# Minibinder variants against a bacterial rhodanese-like domain protein

Target, a bacterial rhodanese-like domain protein: MQNDVLTIARDELRDKLRRHDDFKLVMSLNEWAFQQKHIRGSIHFNTPDDMLRGLRKDEEIIVYCSNVACKASINAYHLLVDNGYTRVRRYADGLSDWEVAGLPLEGNWIKGDVEEQQ

Starting minibinder: SMRAVMLSLGDRFVALVQSRMTPEDAKDNAALVKKVLNEFLESLSAEELRAVRTIYYGEAGISSKNFQFFDWALDTYADEETLERLFDKKIN

Predicted complex (target, then binder):
């Protein structure tokens, strides 16, 4: 039952971002975590109510968080589906998988200048 | 109050991680944070674990950086089955 979450793989998500497909990529972590490191092009909501108000029920939505074990994106997925959102998938492997693959990240922890000057 | 306990947990967790940080850890701190988190949770009182349960399953609405670091660590590295066993052992 819990594992009926529809998922999207890294390479498909990467291709959607490169094509500029019309969808929302939602990081299901807190504001501090979003500020430190997130997938380029993702958005963040401070509360579940803000998320429901900020998303259209008929748009494509992809939710993600830190890694496959992170419950926050599973919870966001179910909240959306339970509230009538029809095109929701989870990027289950999450931020850690994106980072290992060397794909575009943004945030305070993404500061190559400091590391290059070492 | 519950809020005060939650803020204290954040401050104490960050201090513990920082006290164990080596230069090697500063480049990739995932293993350190996971290990420190497990040890920290094992050390908590019943009252503190009630606060952790509220943080893990709910939304605290606390904006302090240390609290949000702790909350992120719980979301990222905590194992739900291990947490539930700890809650049962010390709270229930």
């Amino acid at each position: 039952m819990q594992n009926d979450v529809l998922t999207i793989a890294r390479d498909e998500l990467r291709d959607k971002l490169r094509r500029h497909d019309d969808f929302k990529l939602v990081m299901s972590l807190n504001e501090w975590a979003f500020q430190q490191k997130h997938i380029r092009g993702s958005i963040h909501f401070n509360t579940p109510d803000d998320m429901l108000r900020g998303l259209r029920k008929d748009e494509e939505i992809i939710v993600y968080c830190s890694n496959v074990a992170c419950k926050a994106s599973i919870n966001a997925y179910h909240l959306l589906v339970d509230n009538g959102y029809t095109r929701v998938r989870r990027y289950a492997d999450g931020l850690s998988d994106w980072e290992v693959a060397g794909l575009p990240l943004e945030g305070n922890w993404i500061k190559g200048d400091v590391e290059e000057q070492q | 109050s519950m809020r005060a306990v939650m803020l204290s947990l954040g401050d104490r967790f960050v201090a513990l991680v920082q006290s164990r940080m080596t230069p090697e850890d500063a480049k990739d701190n995932a293993a350190l944070v996971k290990k420190v988190l497990n040890e920290f949770l094992e050390s908590l009182s019943a009252e503190e674990l009630r606060a952790v349960r509220t943080i893990y399953y709910g939304e605290a609405g606390i904006s302090s950086k240390n609290f949000q670091f702790f909350d992120w660590a719980l979301d990222t590295y905590a194992d739900e089955e291990t947490l539930e066993r700890l809650f049962d052992k010390k709270i229930n």

All structures and binding effects described here are predicted by computation, not measured in the laboratory.

## Binder helix 5 and the preceding loop

Step 1 applies p.Glu59Leu + p.Lys65Leu + p.Gln68Lys + p.Phe69Tyr to the starting binder, the initial working design. Its Glu59 grazes target Pro48, the other three residues lie against target Trp32, and Gln68 also hydrogen-bonds to target Asn30 and the Trp32 backbone. The predicted effect on binding is unfavorable. The variant has no reliable pose, and no single substitution can be blamed.

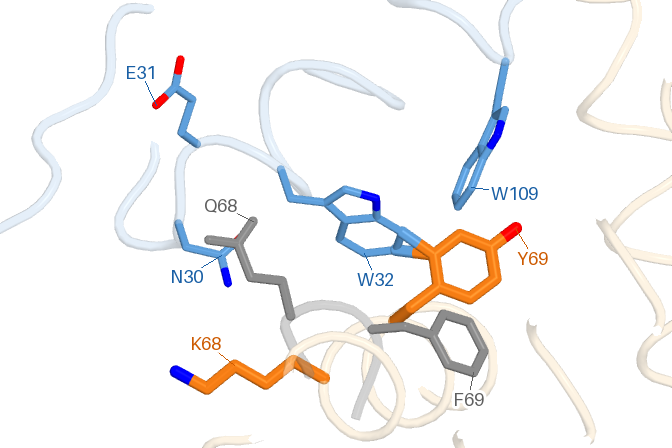
Binder p.Gln68Lys and p.Phe69Tyr near target Asn30, Trp32 and Trp109, with old side chains gray, new ones orange and target residues blue. Throughout, dashed lines are the polar contacts of just the one model drawn; only those that persist from model to model count as bonds in the text.

Step 2 tries p.Glu59Arg + p.Phe69Asn + p.Thr76Ile + p.Glu80Pro. Besides the contacts with target Pro48 and Trp32, this involves binder Thr76, hydrogen-bonded to target Ser66 and Asn67, and binder Glu80, salt-bridged to target Lys71. Modeling suggests that the binder loses affinity. Its placement is uncertain; proline cannot form the salt bridge and may distort helix 6, but that is only one possible cause.

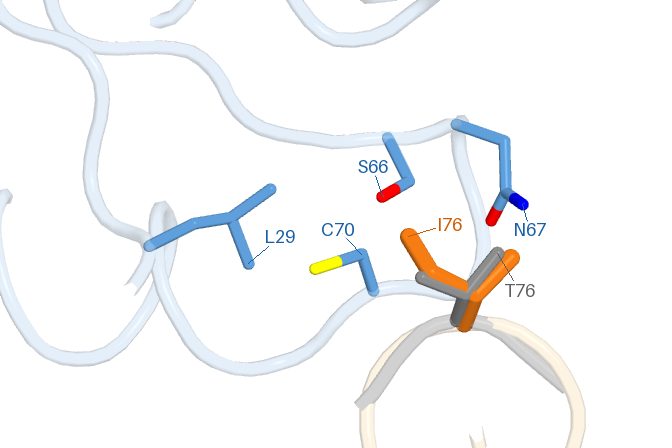
Binder p.Thr76Ile, overlaid on the earlier pose, beside target Leu29, Ser66 and Asn67.

Step 3 makes p.Glu59Gln alone, at the loop residue that brushes target Pro48. Relative to the working design, predicted binding deteriorates. No dependable pose emerges. Glutamine keeps the size but removes the negative charge, so charge may matter, although the faint proline contact does not explain why.

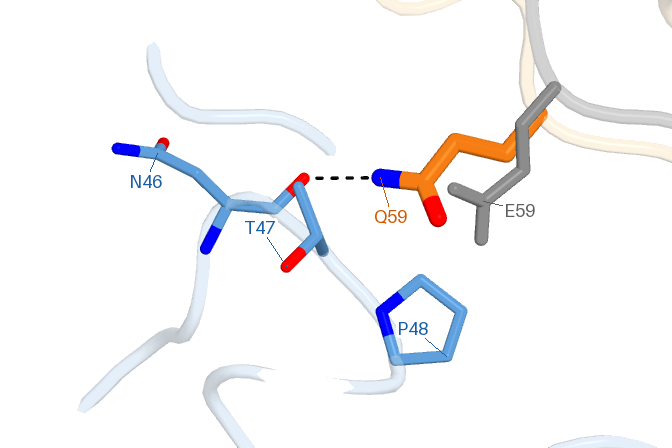
Binder p.Glu59Gln near target Asn46, Thr47 and Pro48.

Step 4, p.Gln68Tyr, replaces the glutamine that both rests against and hydrogen-bonds to target Asn30 and Trp32. The computed call is unfavorable. The complex cannot be modeled with confidence; a rigid ring probably cannot reproduce the amide's bond to the target backbone.

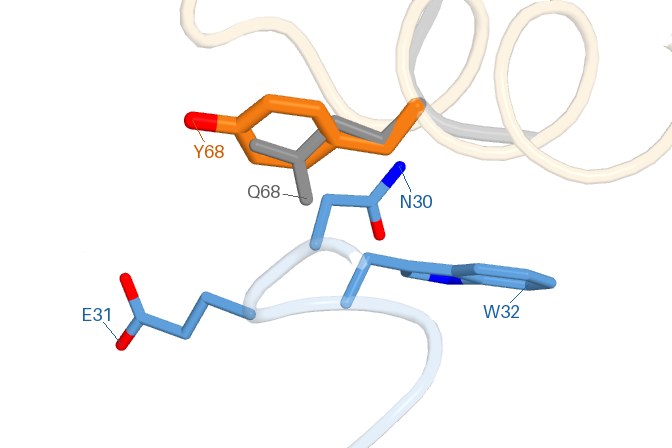
Binder p.Gln68Tyr, overlaid on the earlier pose, with target Asn30, Glu31 and Trp32.

Step 5 tests p.Gln68Leu at the same hydrogen-bonding position. The modeled binder loses affinity and has no settled pose. Leucine is close to glutamine in size but nonpolar, so together with tyrosine it suggests that this site needs a precisely placed polar group.

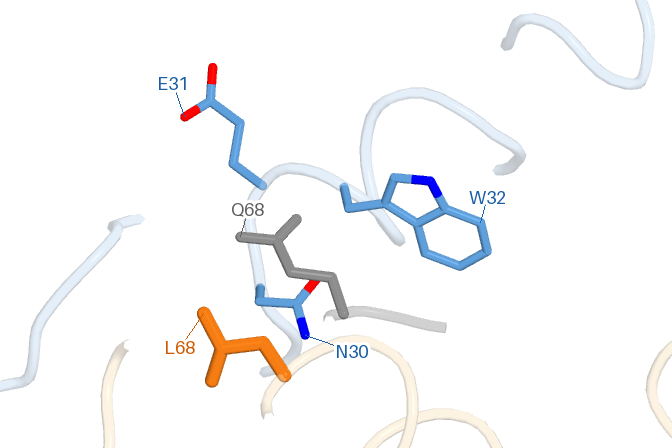
Binder p.Gln68Leu facing target Asn30, Glu31 and Trp32.

Step 6 combines p.Glu59Ala + p.Gln68Tyr + p.Phe69Val + p.Asp75Leu. The original residues touch target Pro48, Asn30, Trp32 and, in the case of binder Asp75, Leu29. Predicted binding weakens, and the starting sequence remains the working design. No trustworthy contacts are available. Since p.Gln68Tyr is unfavorable alone, the result says little about its companions.

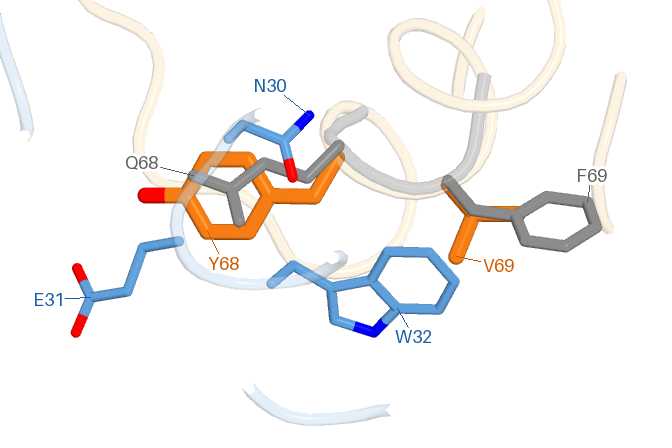
Binder p.Gln68Tyr and p.Phe69Val, overlaid on the earlier pose, near target Asn30 and Trp32.

## Around target Leu29, Ser66 and Lys71

Step 7 makes p.Asp75Met, where the binder's aspartate lies against target Leu29. The predicted effect is strongly favorable, and the substitution enters the working design. Methionine contacts the same leucine. The likely gain comes from giving a hydrocarbon side chain a flexible, nonpolar partner in place of a carboxylate, which is costly to remove from water.

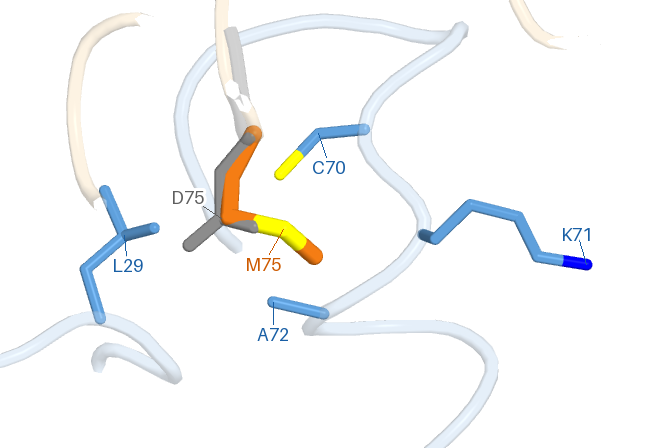
Binder p.Asp75Met among target Leu29, Cys70, Lys71 and Ala72.

Step 8 isolates p.Thr76Ile. The binder's threonine touches and hydrogen-bonds to target Ser66, and has a backbone hydrogen bond to target Asn67. Modeling suggests a large loss of affinity. The variant finds no convincing pose. Isoleucine is branched like threonine but larger and without a hydroxyl, which probably suits this polar spot poorly.

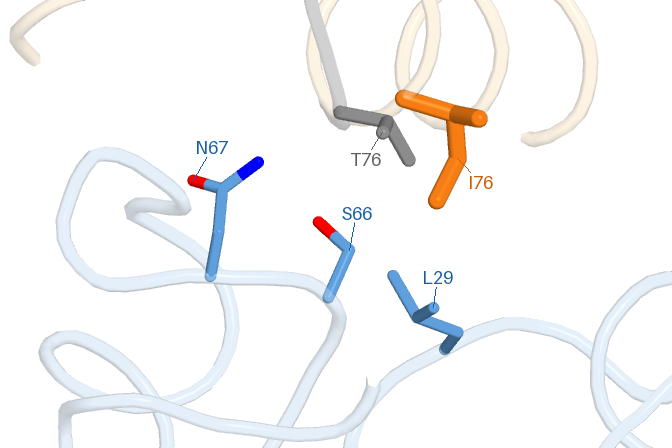
Binder p.Thr76Ile next to target Leu29, Ser66 and Asn67.

Step 9 introduces p.Tyr57Leu + p.Glu59Asp + p.Phe69Asn + p.Glu80Lys. Binder Tyr57 skims target Lys71 and Glu80 pairs with its charge, while binder Glu59 and Phe69 rest on target Pro48 and Trp32, respectively. Against the working design, predicted binding deteriorates sharply. The bound arrangement is unresolved. Charge repulsion at target Lys71 and lost aromatic packing are both plausible, but cannot be separated from the other changes.

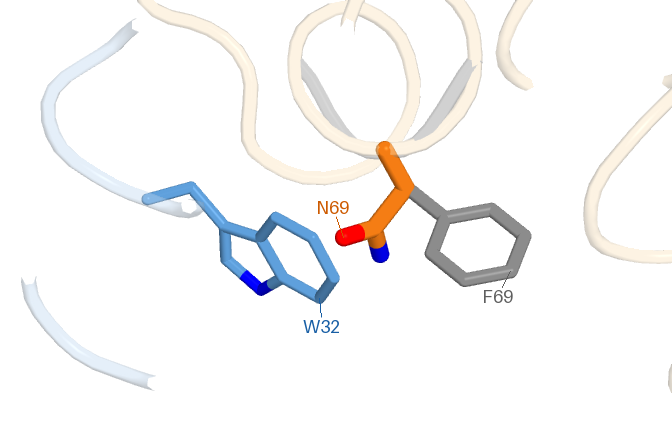
Binder p.Phe69Asn, overlaid on the earlier pose, beside target Trp32.

## The target's tryptophans and Pro48

Step 10 makes p.Lys27Arg in binder helix 2, where the lysine has no consistent target contact. The computed call is strongly favorable, and Arg27 joins Met75 in the working design. The arginine lies against target Trp109. Its longer reach and flat, positively charged guanidinium group suit an indole ring, so a cation–π interaction is a reasonable explanation.

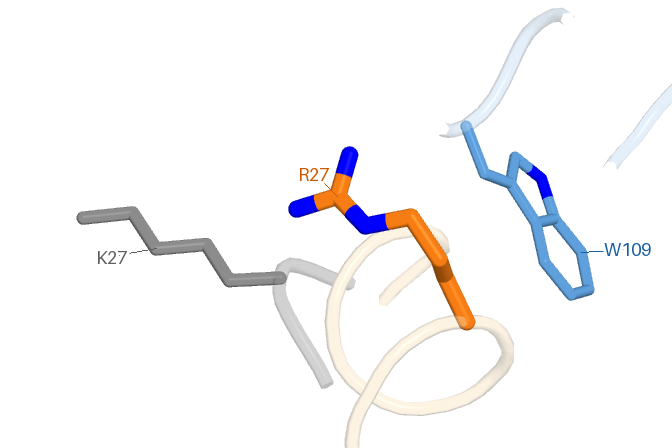
Binder p.Lys27Arg near target Trp109, with the old binder overlaid on the new pose.

Step 11 repeats p.Glu59Gln in this background, where the glutamate rests on target Pro48. The binder is predicted to lose affinity. Gln59 holds no lasting contact, and binder Arg27 also leaves target Trp109. As in step 3, the charge appears useful, perhaps because it helps position the binder.

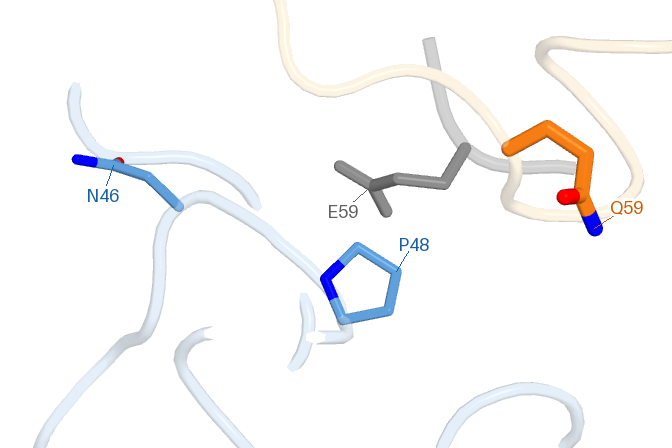
Binder p.Glu59Gln beside target Asn46 and Pro48.

Step 12, p.Phe69Met, replaces a ring that sits against target Trp32. Compared with the working design, modeled binding falls steeply. No pose can be assigned reliably. In this background, a flexible methionine may cover the tryptophan less effectively than phenylalanine does.

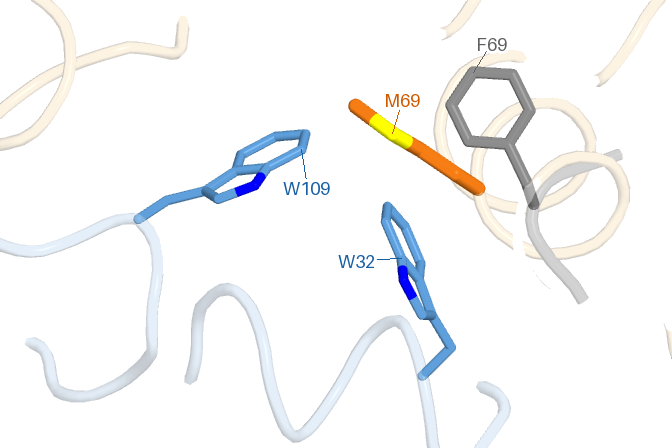
Binder p.Phe69Met with target Trp32 and Trp109.

Step 13 tests p.Arg27Trp, exchanging the binder's arginine that contacts target Trp109. The predicted effect is strongly unfavorable, so arginine stays. The new ring touches target Trp32 and Trp109, and binder Lys65 gains contact with Trp32, while binder Tyr57 leaves target Lys71. Added packing does not explain a loss; the missing positive charge or a shift caused by the bulky ring might.

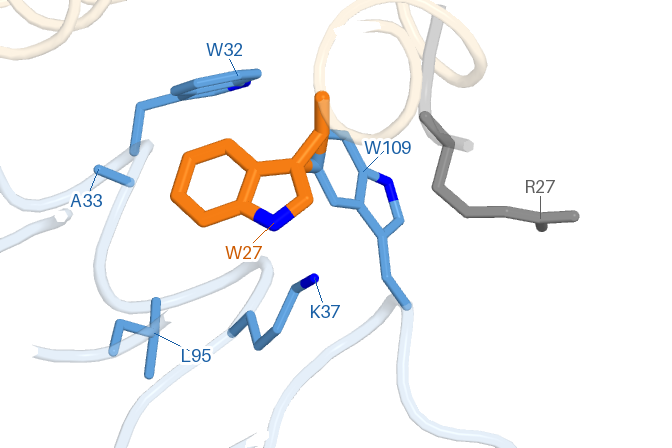
Binder p.Arg27Trp among target Trp32, Ala33, Lys37, Leu95 and Trp109.

Step 14 combines p.Ala26Phe + p.Gly61Tyr + p.Phe69Met + p.Asp71Glu. Binder Ala26 and Gly61 have no stable target contacts, Phe69 meets target Trp32, and Asp71 hydrogen-bonds to target Asn30. Modeling suggests that the binder gains affinity, and all four substitutions are carried forward.

Binder Phe26, Met69 and Lys65 now lie against target Trp32, and binder Tyr61 takes over from Glu59 on target Pro48. Binder Glu71 keeps the bond to Asn30, while Met75 reaches target Lys71. The new rings plausibly bury more nonpolar surface, and Phe26 may compensate for the ring whose removal is costly in step 12, but no substitution can be credited individually.

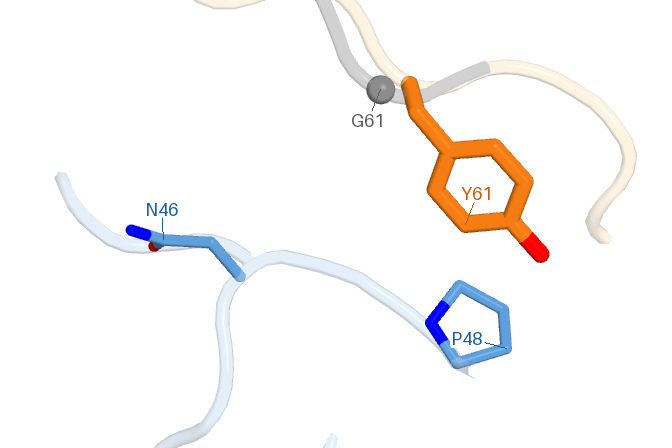
Binder p.Gly61Tyr near target Asn46 and Pro48.

## Around target Ala33 and Asn30

Step 15 makes p.Trp72Phe, where the binder's tryptophan nestles among target Trp32, Ala33 and Trp109. Predicted binding persists about unchanged, and the working design keeps Trp72. Phenylalanine meets the same residues plus target Leu29, suggesting that a smaller aromatic ring can serve this hydrophobic patch.

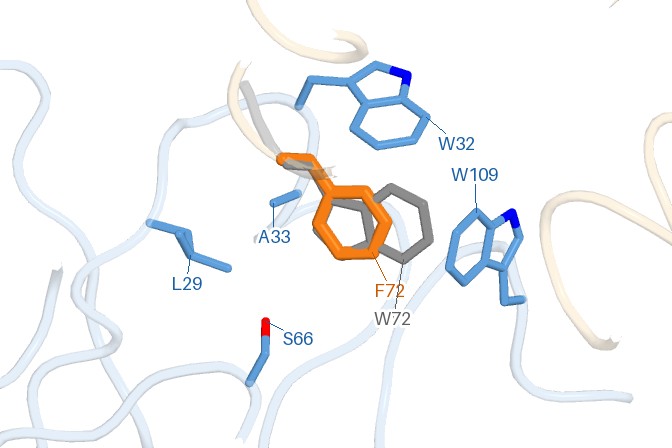
Binder p.Trp72Phe among target Leu29, Trp32, Ala33 and Trp109.

Step 16, p.Glu71Ser, shortens the side chain that hydrogen-bonds to target Asn30. The computed call is roughly neutral, and Glu71 stays. Serine only grazes the asparagine, so the bond probably contributes little, perhaps because water can satisfy the same groups.

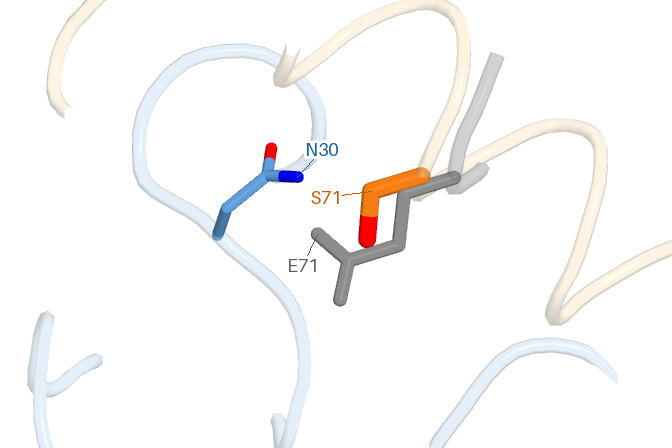
Binder p.Glu71Ser beside target Asn30.

## The whole interface

The best design is that of step 14, carrying p.Ala26Phe + p.Lys27Arg + p.Gly61Tyr + p.Phe69Met + p.Asp71Glu + p.Asp75Met. It is predicted to bind far better than the start, with a confidently modeled interface.

Final sequence: SMRAVMLSLGDRFVALVQSRMTPEDFRDNAALVKKVLNEFLESLSAEELRAVRTIYYGEAYISSKNFQMFEWALMTYADEETLERLFDKKIN

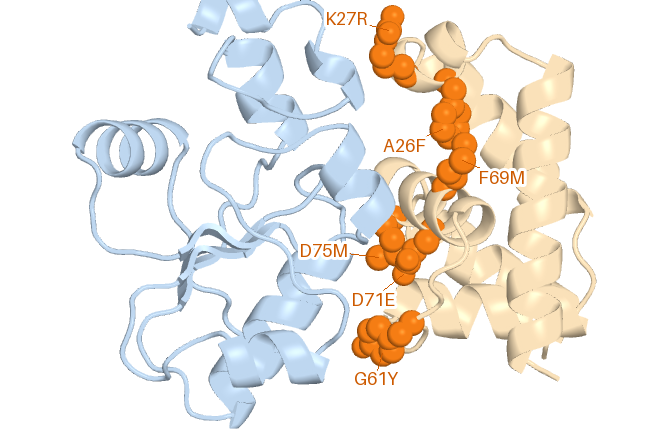
The final complex, with the target pale blue, the binder pale orange and side chains that differ from the start as orange spheres.

The predictions favor a binder that covers the target's tryptophans and nearby nonpolar surface. The clearest preferences are arginine at binder position 27, against target Trp109, and methionine at 75, against target Leu29. Either tryptophan or phenylalanine suits position 72. Aromatic rings at 26 and 61, on target Trp32 and Pro48, are supported only as part of a combination.

The predictions also favor keeping binder Gln68 and Thr76, whose polar groups bond to the target's Trp32 backbone and Ser66. Binder Glu80 complements target Lys71, though it is never tested alone, whereas position 71 tolerates losing its hydrogen bond.

To preserve predicted binding, avoid aspartate at 75, tryptophan at 27, and hydrophobic or bulky replacements at 68 and 76. Removing the charge at 59 or the ring at 69 is also disfavored as a lone substitution, at least in designs without Phe26 and Tyr61.